Client: The target is a contact-dependent growth inhibition immunity protein from Streptomyces, or perhaps one domain of it. Proteins of this family shield a cell from toxins delivered by its neighbours. The binder is a nanobody, numbered straight along the chain rather than by an antibody scheme.

Target sequence: MRVPLGELSAADLRTLLSRQVALPYVLPFAVRLLIEEPLLDACFYEGDLLLAAVNAPASAWALLPEPGARLRAVITTLPEAMVAGLTRGAAEDLARFVARPEMLR

Starting binder sequence: QVQLQESGGGLVQAGGSLRLSCAASGRTDSIIYVGWFRQAPGKEREFVAAVRMRSGKTYNADSVKGRFTISRDNAKNTVSLQMNSLKPEDTAVYYCAANARGVSSPDFFHYWGQGTQVTVSS

Folding the sequences together gives this model.
């Protein structure tokens, strides 16, 4: 890899998230980008980084309560029509991420 | 540091049209999305439409799809909402809102205009 470890691109983060590599280290960096641009097109389509992040295992997010809370706050204010413009299933994935922990058992 | 000013509201008969404009000033290069919301008396503020400024991609609430068209003019830092086939149910205060880089906020839209009244008579 030609990119220094401290200079991961949004596309690099999306790739690491989809492969579930180093999630405790990758997720905080992804959240930092997503708080500012939640619908960022990292490499494939608008919202691809967001969806990769929210589909990370609940066990990884459990280690990161503060970053998770910040991302949930931004997601809850996204208009449904803008979420509907994303990939099929995006609204369900986002709703699952925002849902209370008891729904996840 | 973005300021938004709406214009173009007014009274119109059902079936008529209006064009709202939103002028942005300040750090306009930081704006990613501009959107329109509306609020009728006694109701929650609801999303109407938005545009991503860089790409021109648009989003519309189902209730206005096919009747309202949002468009941007990046040269003038303005966004317009063309409202056709207006119904009494469209009566509301319409707000322009923006999402911009470098704002730490839990809200997706964090800059707001003062609103412009649209009244659709039957």
């Amino acid at each position: 890899m030609r990119v220094p470890l401290g200079e991961l691109s949004a596309a690099d983060l999306r790739t690491l998230l989809s492969r579930q590599v180093a999630l405790p280290y990758v997720l905080p960096f992804a959240v930092r980008l997503l708080i500012e641009e939640p619908l960022l097109d990292a490499c494939f389509y608008e919202g691809d980084l967001l969806l990769a992040a929210v589909n990370a295992p609940a066990s990884a997010w459990a280690l990161l309560p503060e970053p998770g809370a910040r991302l949930r706050a931004v997601i809850t204010t996204l208009p449904e029509a803008m979420v509907a413009g994303l990939t099929r299933g995006a609204a369900e994935d986002l709703a699952r991420f925002v849902a209370r922990p008891e729904m996840l058992r | 540091q973005v300021q938004l000013q709406e214009s173009g509201g007014g009274l119109v008969q059902a079936g008529g049209s209006l064009r709202l404009s939103c002028a942005a000033s300040g750090r306009t290069d930081s704006i990613i999305y501009v959107g329109w919301f509306r609020q009728a008396p006694g109701k929650e503020r609801e999303f109407v439409a938005a545009v991503r400024m860089r790409s021109g991609k648009t989003y519309n609430a189902d209730s206005v799809k096919g009747r309202f068209t949002i468009s941007r003019d990046n040269a003038k830092n303005t966004v317009s909402l063309q409202m056709n086939s207006l119904k009494p149910e469209d009566t509301a205060v319409y707000y322009c809102a923006a999402n911009a880089r470098g704002v730490s906020s839990p809200d997706f839209f964090h800059y707001w205009g003062q609103g412009t009244q649209v009244t659709v008579s039957s």

What does the site look like?

Consultant: It is mostly helical, with loops between. Three acidic residues, Glu36, Glu37 and Glu46, give it negative charge. Beside them lies a greasy surface that includes Pro38, Leu39, Val74, Leu78, Pro79 and Met82, and Arg70 and Ala73 sit towards one edge.

In the starting binder, Tyr33 in CDR1 packs on the target's Leu39 and Met82 and hydrogen-bonds to Glu46. Arg52 and Lys57 in CDR2 form salt bridges with Glu46, and Tyr59 hydrogen-bonds to it. In CDR3, Arg101 pairs with Glu37, while Phe108 and Phe109 cover the greasy surface. All of this is modelling: the structures are computed, and so is every verdict on binding, with no laboratory measurement behind either.

Client: Start in CDR3 with P106L/F108Y. Pro106 is close to the target's Ala73, Val74 and Thr77 but makes little contact. How does this design do?

Consultant: It ranks far worse, so the parent sequence stays as it is. The contacts don't explain why. Leu106 now packs on the target's Ala73 and Val74, and Tyr108 keeps everything Phe108 touched, adds Pro79 and retains the backbone hydrogen bond to Thr77. One possible cost is the polar hydroxyl that tyrosine brings to a greasy surface, but the two swaps can't be separated.

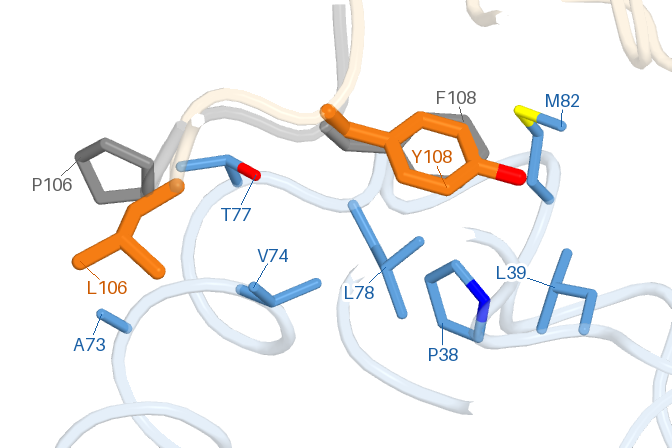
P106L and F108Y on the binder, old side chains gray and new ones orange, beside the target's Ala73, Val74, Thr77 and Met82 in blue. Only one of the repeated predictions is pictured each time, with dashes for its possible hydrogen bonds; the description keeps to bonds found in a majority of the models.

Client: And P106D/F108P, at the same two positions?

Consultant: This one ranks worse, and the parent sequence is kept. Pro108 still packs on the target's Thr77 and Leu78 but loses Pro38, Met82 and the backbone hydrogen bond to Thr77. Asp106 packs on Ala73, and its own backbone bonds to Thr77. New polar contacts appear elsewhere, including one from the binder's Ser104 to Arg70. The likely cost is the lost aromatic surface at 108, though the pair doesn't prove it.

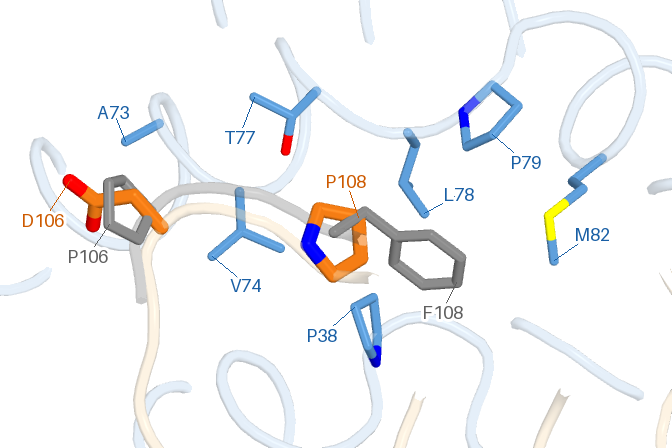
P106D and F108P, with the target's Ala73, Thr77, Leu78 and Met82 among the residues drawn.

Client: Then take position 108 alone, with F108N.

Consultant: It ranks worse than the parent sequence, which carries on unchanged. Because this is a single swap, the result belongs to position 108. Asn108 hydrogen-bonds to Thr77 and to the backbone of Val74 and Thr77, yet it gives up Phe108's packing on the target's Pro38 and Met82. The inference is that extra hydrogen bonds from a small polar side chain don't repay the loss of a large greasy one here.

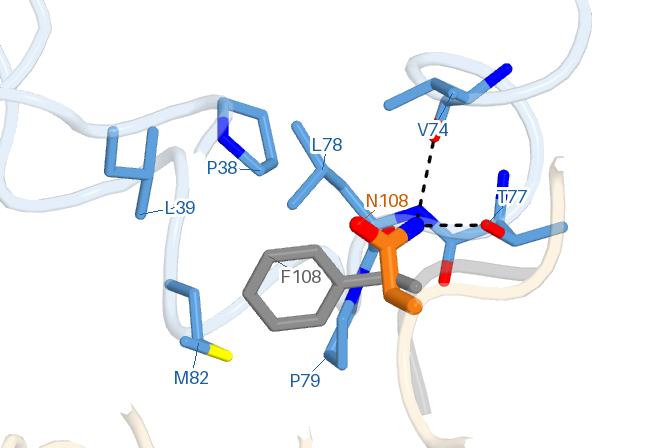
F108N beside the target's Pro38, Val74, Thr77, Leu78 and Met82.

Client: Moving to the tyrosines facing Glu46, what about Y33W/Y59E, one swap in CDR1 and one in CDR2?

Consultant: Worse again, with no change to the parent sequence. Trp33 still packs on the target's Leu39 and Met82, and Glu59 still packs on Met82, but both hydrogen bonds to Glu46 disappear. Glu59 also brings a negative charge near a target residue that is already negative, which probably hurts. How much each swap contributes stays open.

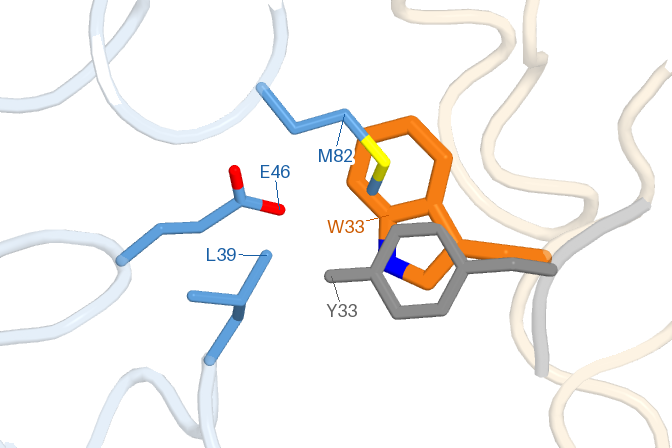
Y33W in CDR1, with the target's Leu39, Glu46 and Met82.

Client: Back to the CDR3 tip: P106T/D107S. Asp107 only just reaches the target's Thr77.

Consultant: The ranking is about the same, and the parent sequence is retained. Thr106 gains packing on the target's Ala73, while Ser107 stays as loosely placed near Thr77 as Asp107 was. With so little altered at the interface, a flat result is unsurprising.

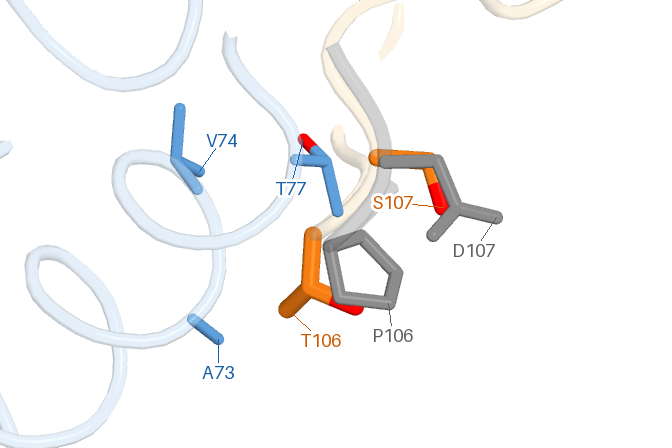
P106T and D107S near the target's Ala73, Val74 and Thr77.

Client: What if position 106 takes a much larger side chain, as in P106W?

Consultant: That design ranks better and becomes the new parent sequence. Trp106 packs on the target's Ala69, Arg70 and Ala73, where Pro106 had only loose contact, and its backbone hydrogen-bonds with that of Val74. The binder's Ser104 also picks up a hydrogen bond to Arg70, while Phe108 loses its packing on Thr77. Since this swap stands alone, the gain is its own, plausibly because a broad aromatic ring covers surface that proline leaves bare.

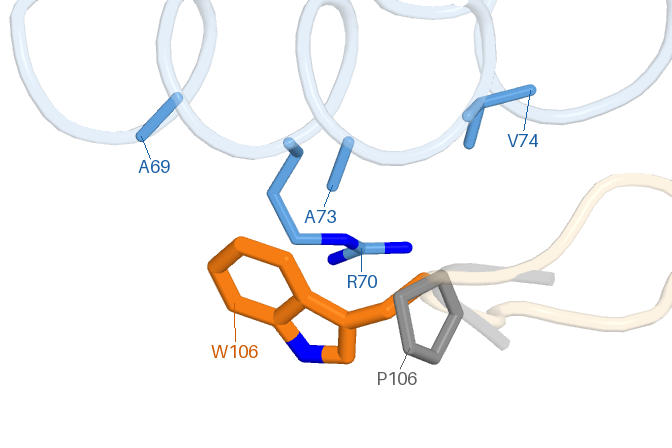
P106W over the target's Ala69, Arg70, Ala73 and Val74.

Client: With Trp106 in place, try I32K/W106Y. Ile32, in CDR1, packs on the target's Glu37.

Consultant: It ranks worse, so Ile32 and Trp106 both remain. Lys32 does form a salt bridge with the target's Glu37. Tyr106, however, loses the packing on Ala69 and the bond with Val74's backbone, though its backbone bonds to Thr77 instead, and Ser104 lets go of Arg70. The smaller ring's reduced coverage may outweigh the added charge pair, but the two swaps were not split.

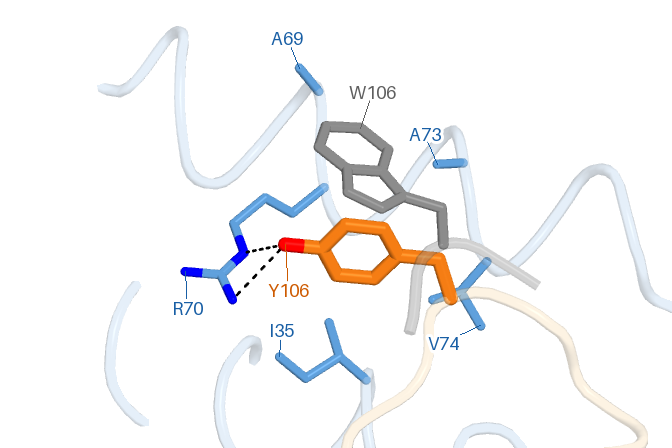
W106Y, with the target's Ala69, Arg70, Ala73 and Val74 among the residues drawn.

Client: Next, A50P/G102K. Ala50 in CDR2 packs on the target's Met82, and Gly102 in CDR3 lies near Glu36.

Consultant: Far worse, and the parent sequence is untouched. The model doesn't settle on a believable placement for this binder, so there are no new contacts to interpret. Neither swap can be singled out from this design.

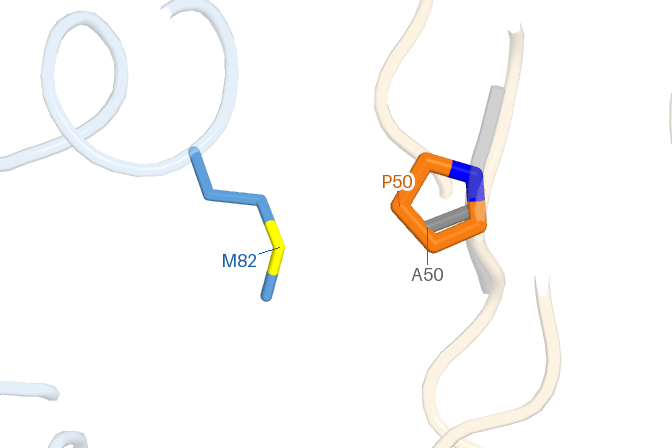
A50P, with the target's Met82.

Client: Does G102K behave differently in Y33M/G102K?

Consultant: This design ranks about the same as the parent sequence, which is kept. Met33 still packs on the target's Met82 but loses Leu39 and the hydrogen bond to Glu46. Against that, Lys102's backbone bonds to Glu36, and the binder's Lys57 adds packing on Glu46. These gains may offset the losses. Lysine at 102 is evidently not ruinous in every setting.

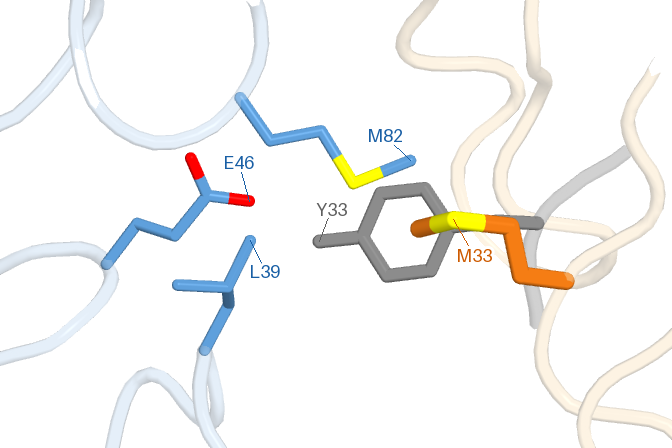
Y33M beside the target's Leu39, Glu46 and Met82.

Client: And Y33L/D107W, which pairs a greasy residue in CDR1 with a large aromatic in CDR3?

Consultant: It ranks worse, leaving the parent sequence in place. Leu33 keeps only the packing on the target's Met82, losing Leu39 and the hydrogen bond to Glu46. Trp107 packs on Thr77, but the neighbouring Phe109 comes away from Met82. One plausible reading is that the new contact at 107 doesn't make up for what goes missing around it.

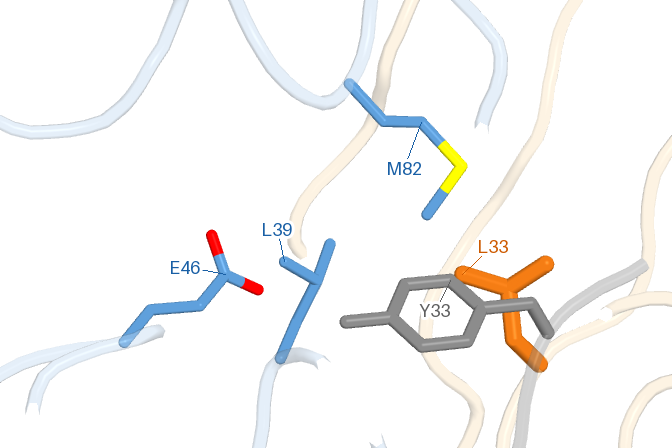
Y33L beside the target's Leu39, Glu46 and Met82.

Client: Tyr59 changes by itself in Y59V. Does the hydrogen bond to Glu46 matter there?

Consultant: Apparently not much: the design ranks about the same, and the parent sequence keeps its tyrosine. Val59 can't make that hydrogen bond, but it still packs on the target's Met82 and adds Ala81. The greasy contact seems to be enough at this position.

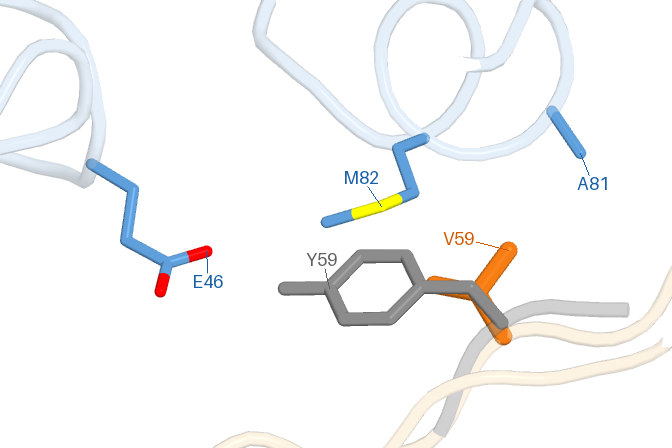
Y59V, with the target's Glu46, Ala81 and Met82.

Client: Now K57R/G102L, one swap in CDR2 and one in CDR3.

Consultant: This ranks better, and both swaps enter the parent sequence. Arg57 repeats what Lys57 did, with a salt bridge to the target's Glu46 and a hydrogen bond to the backbone of Gly85. Leu102 packs on Glu36, which Gly102 hardly reached. That new packing is the visible difference, so it may contribute, but the credit belongs to the pair.

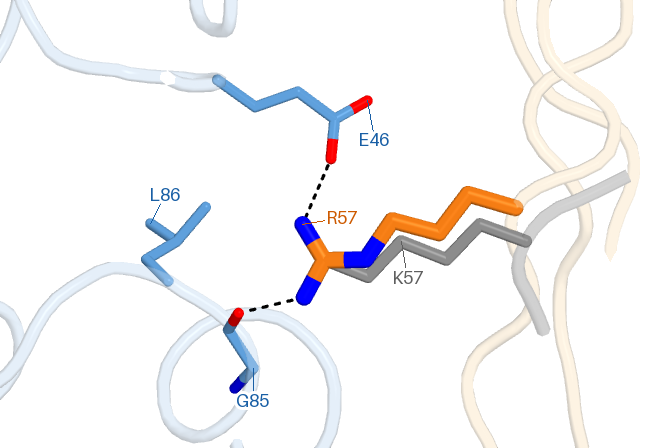
K57R near the target's Glu46, Gly85 and Leu86.

Client: Return to CDR1 with I32N alone.

Consultant: No real movement: it ranks about the same, and Ile32 stays. Asn32 gives up packing on the target's Glu37 for a hydrogen bond to the backbone of Glu36, while the binder's Arg54 forms a salt bridge with Glu37. One modest contact appears to replace another.

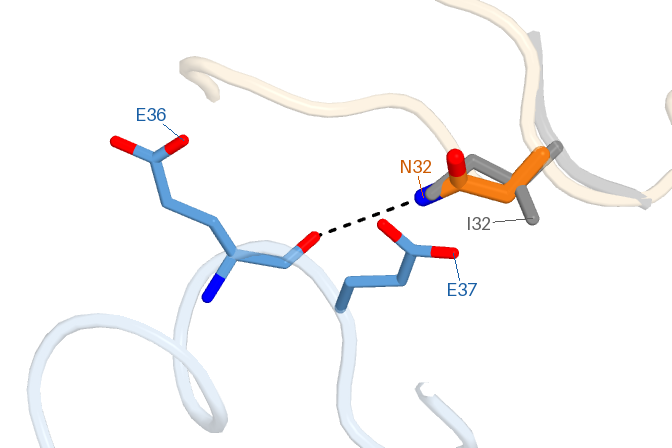
I32N beside the target's Glu36 and Glu37.

Client: What about placing charge at two central positions, Y59K/F108E?

Consultant: The result is far worse, and the parent sequence holds. No reliable placement comes out of the model, so the new contacts can't be read. In the parent sequence, Phe108 packs on the target's Pro38, Leu39, Val74, Leu78 and Met82. A charged glutamate suits such greasy surroundings poorly, which is a likely part of the trouble, though Lys59 may share in it.

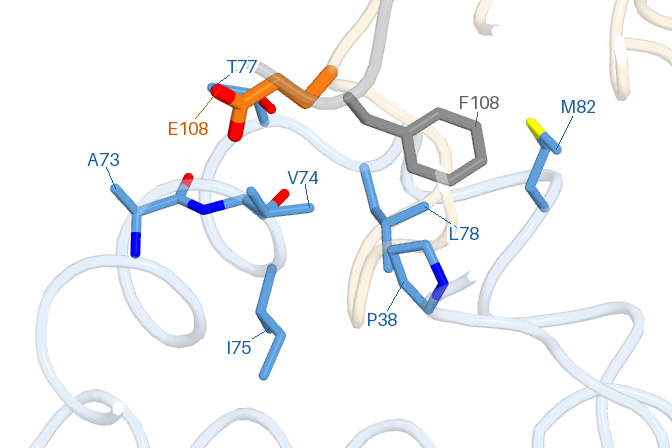
F108E laid onto the earlier design's pose, near the target's Pro38, Val74, Leu78 and Met82.

Client: Then Y33W/L102D, with tryptophan again at 33 and an acid at 102.

Consultant: Far worse, so neither swap is carried forward. Trp33 keeps the target's Met82 but loses Leu39 and the hydrogen bond to Glu46. Asp102 has no steady contact at all, and the binder's Arg52 loses its salt bridge with Glu46. An acid facing Glu36 probably meets repulsion, but the pair leaves the blame shared.

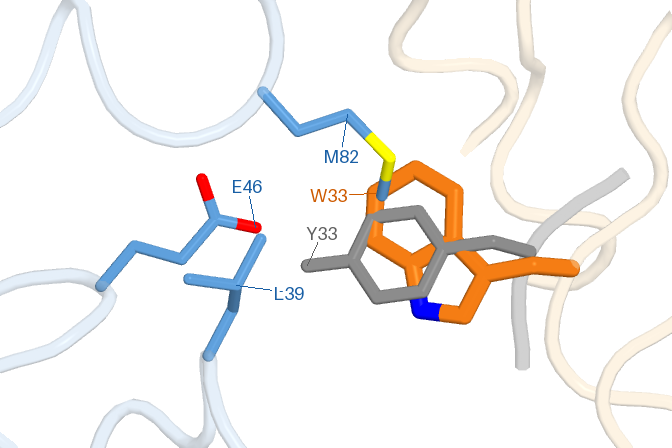
Y33W beside the target's Leu39, Glu46 and Met82.

Client: W106Y/F109I shrinks two aromatics in CDR3. Phe109 packs on the target's Pro79 and Met82.

Consultant: It ranks far worse, and the parent sequence keeps both aromatics. Tyr106 holds on to the target's Arg70 only, and Ile109 makes no lasting contact. Leu102 also loses Glu36. The probable reason is the loss of aromatic coverage at two places at once, with no way to apportion it.

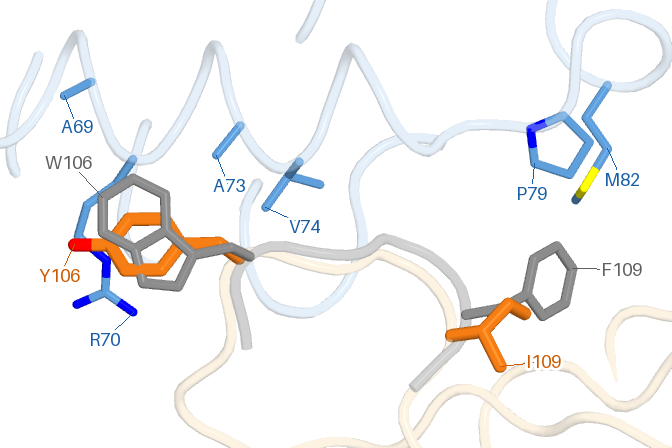
W106Y and F109I, with the target's Arg70, Ala73, Pro79 and Met82 among the residues drawn.

Client: R52N/D107S removes a positive charge from CDR2 and a negative one from CDR3. In the current parent sequence, Arg52 pairs with both Glu37 and Glu46.

Consultant: The design ranks better and becomes the parent sequence. Asn52 keeps a hydrogen bond to the target's Glu46, and the binder's Arg54 takes over the salt bridge with Glu37. Ser107 packs on Thr77 just as Asp107 did, although Leu102 loses its packing on Glu36. Removing an acid from a binder that faces an acidic site may help, but the improvement can't be assigned to either swap.

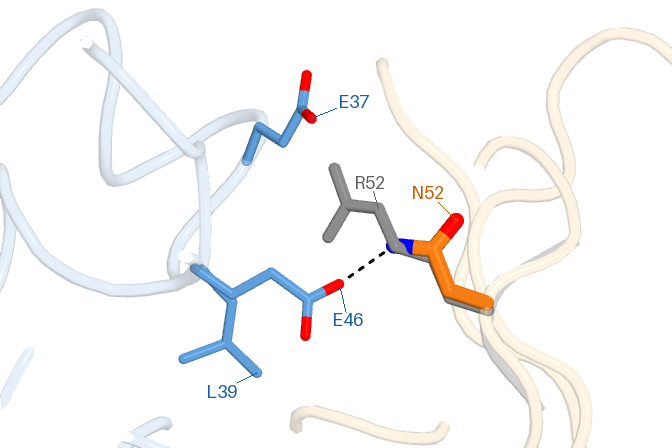
R52N beside the target's Glu37, Leu39 and Glu46.

Client: Further along CDR3, what does S104N/S105V do?

Consultant: It leaves the ranking about the same, and both serines stay. Asn104 preserves the hydrogen bond to the target's Arg70, and Val105 remains as marginal as Ser105, near Arg70 and Val74. The contacts are essentially unchanged, which fits the result.

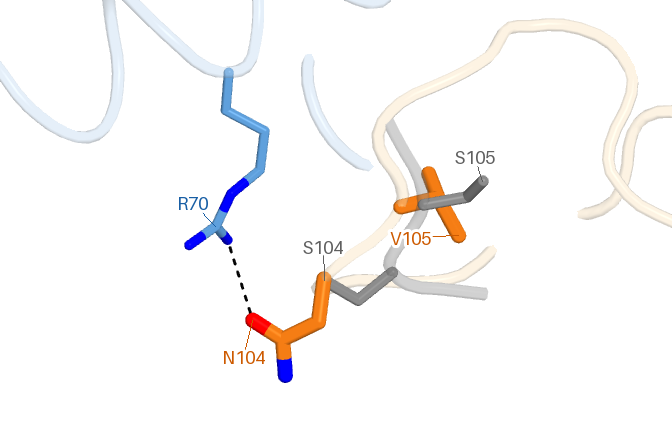
S104N and S105V near the target's Arg70.

Client: And Y59R/S107A?

Consultant: Worse, so the parent sequence stands. Arg59 still packs on the target's Met82 and Gly85 and bonds to Gly85's backbone, but the hydrogen bond to Glu46 is gone. Ala107 still packs on Thr77. Elsewhere, the binder's Arg101 loses its salt bridge with Glu36, and that lost charge pairing may be the main cost.

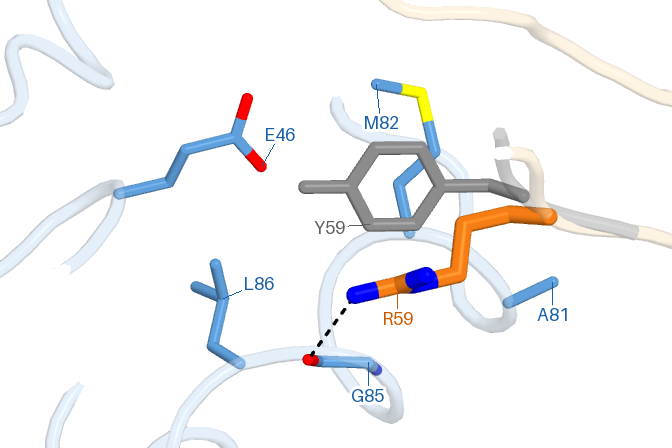
Y59R, with the target's Glu46, Met82 and Gly85 among the residues drawn.

Client: Which design is best overall?

Consultant: The parent sequence as it now stands, carrying R52N/K57R/G102L/P106W/D107S. It ranks far better than the starting binder, and its modelled interface is confident. Whether it binds in reality is unknown.

Final binder sequence: QVQLQESGGGLVQAGGSLRLSCAASGRTDSIIYVGWFRQAPGKEREFVAAVNMRSGRTYNADSVKGRFTISRDNAKNTVSLQMNSLKPEDTAVYYCAANARLVSSWSFFHYWGQGTQVTVSS

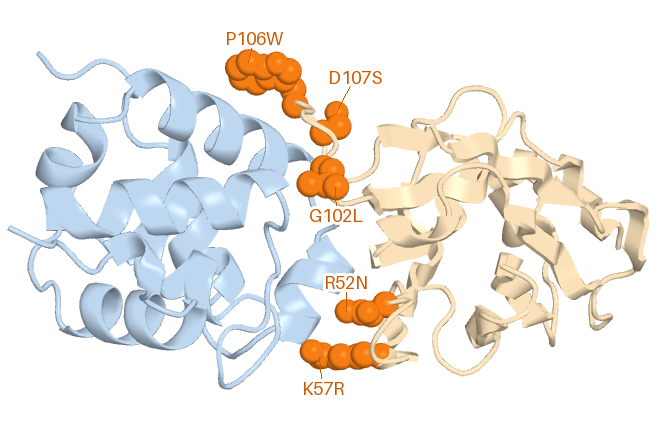
The whole final complex, target in pale blue and binder in pale orange, with the side chains that differ from the start as orange spheres.

Client: So what does this target want from a binder?

Consultant: Above all, the predictions favor aromatic side chains from CDR3 on the greasy surface. Phe108 is the clearest case: tyrosine, proline, asparagine and glutamate all rank lower there, though only asparagine is tested alone. Position 106 favors tryptophan, which improves the ranking by itself, while tyrosine falls short in both of its pairs. Phe109 looks worth keeping, on the evidence of one pair.

Next comes positive charge for the acidic residues. In the final model, the binder's Arg54, Arg57 and Arg101 pair with the target's Glu37, Glu46 and Glu36 respectively. More charge is not automatically better: Lys32 gains a salt bridge in a design that ranks worse, and Asn52 replaces an arginine in one that ranks better.

Tyr33 combines packing with a hydrogen bond to Glu46. Tryptophan and leucine there appear only in pairs that rank worse, while methionine's pair holds level. Position 59 needs greasy contact more than a hydroxyl, since valine does as well as tyrosine; the pairs with a charged residue there all rank lower.

Some positions are more forgiving. Asparagine is tolerated at 32, and so is the pair of changes at 104 and 105. Serine suits 107 in both of its pairs, and leucine at 102 belongs to a pair that ranks better.

The things to avoid are acids facing the target's glutamates, polar or charged replacements for Phe108, and smaller side chains in place of Trp106. Proline at 50 also looks risky, though it is seen only alongside another swap.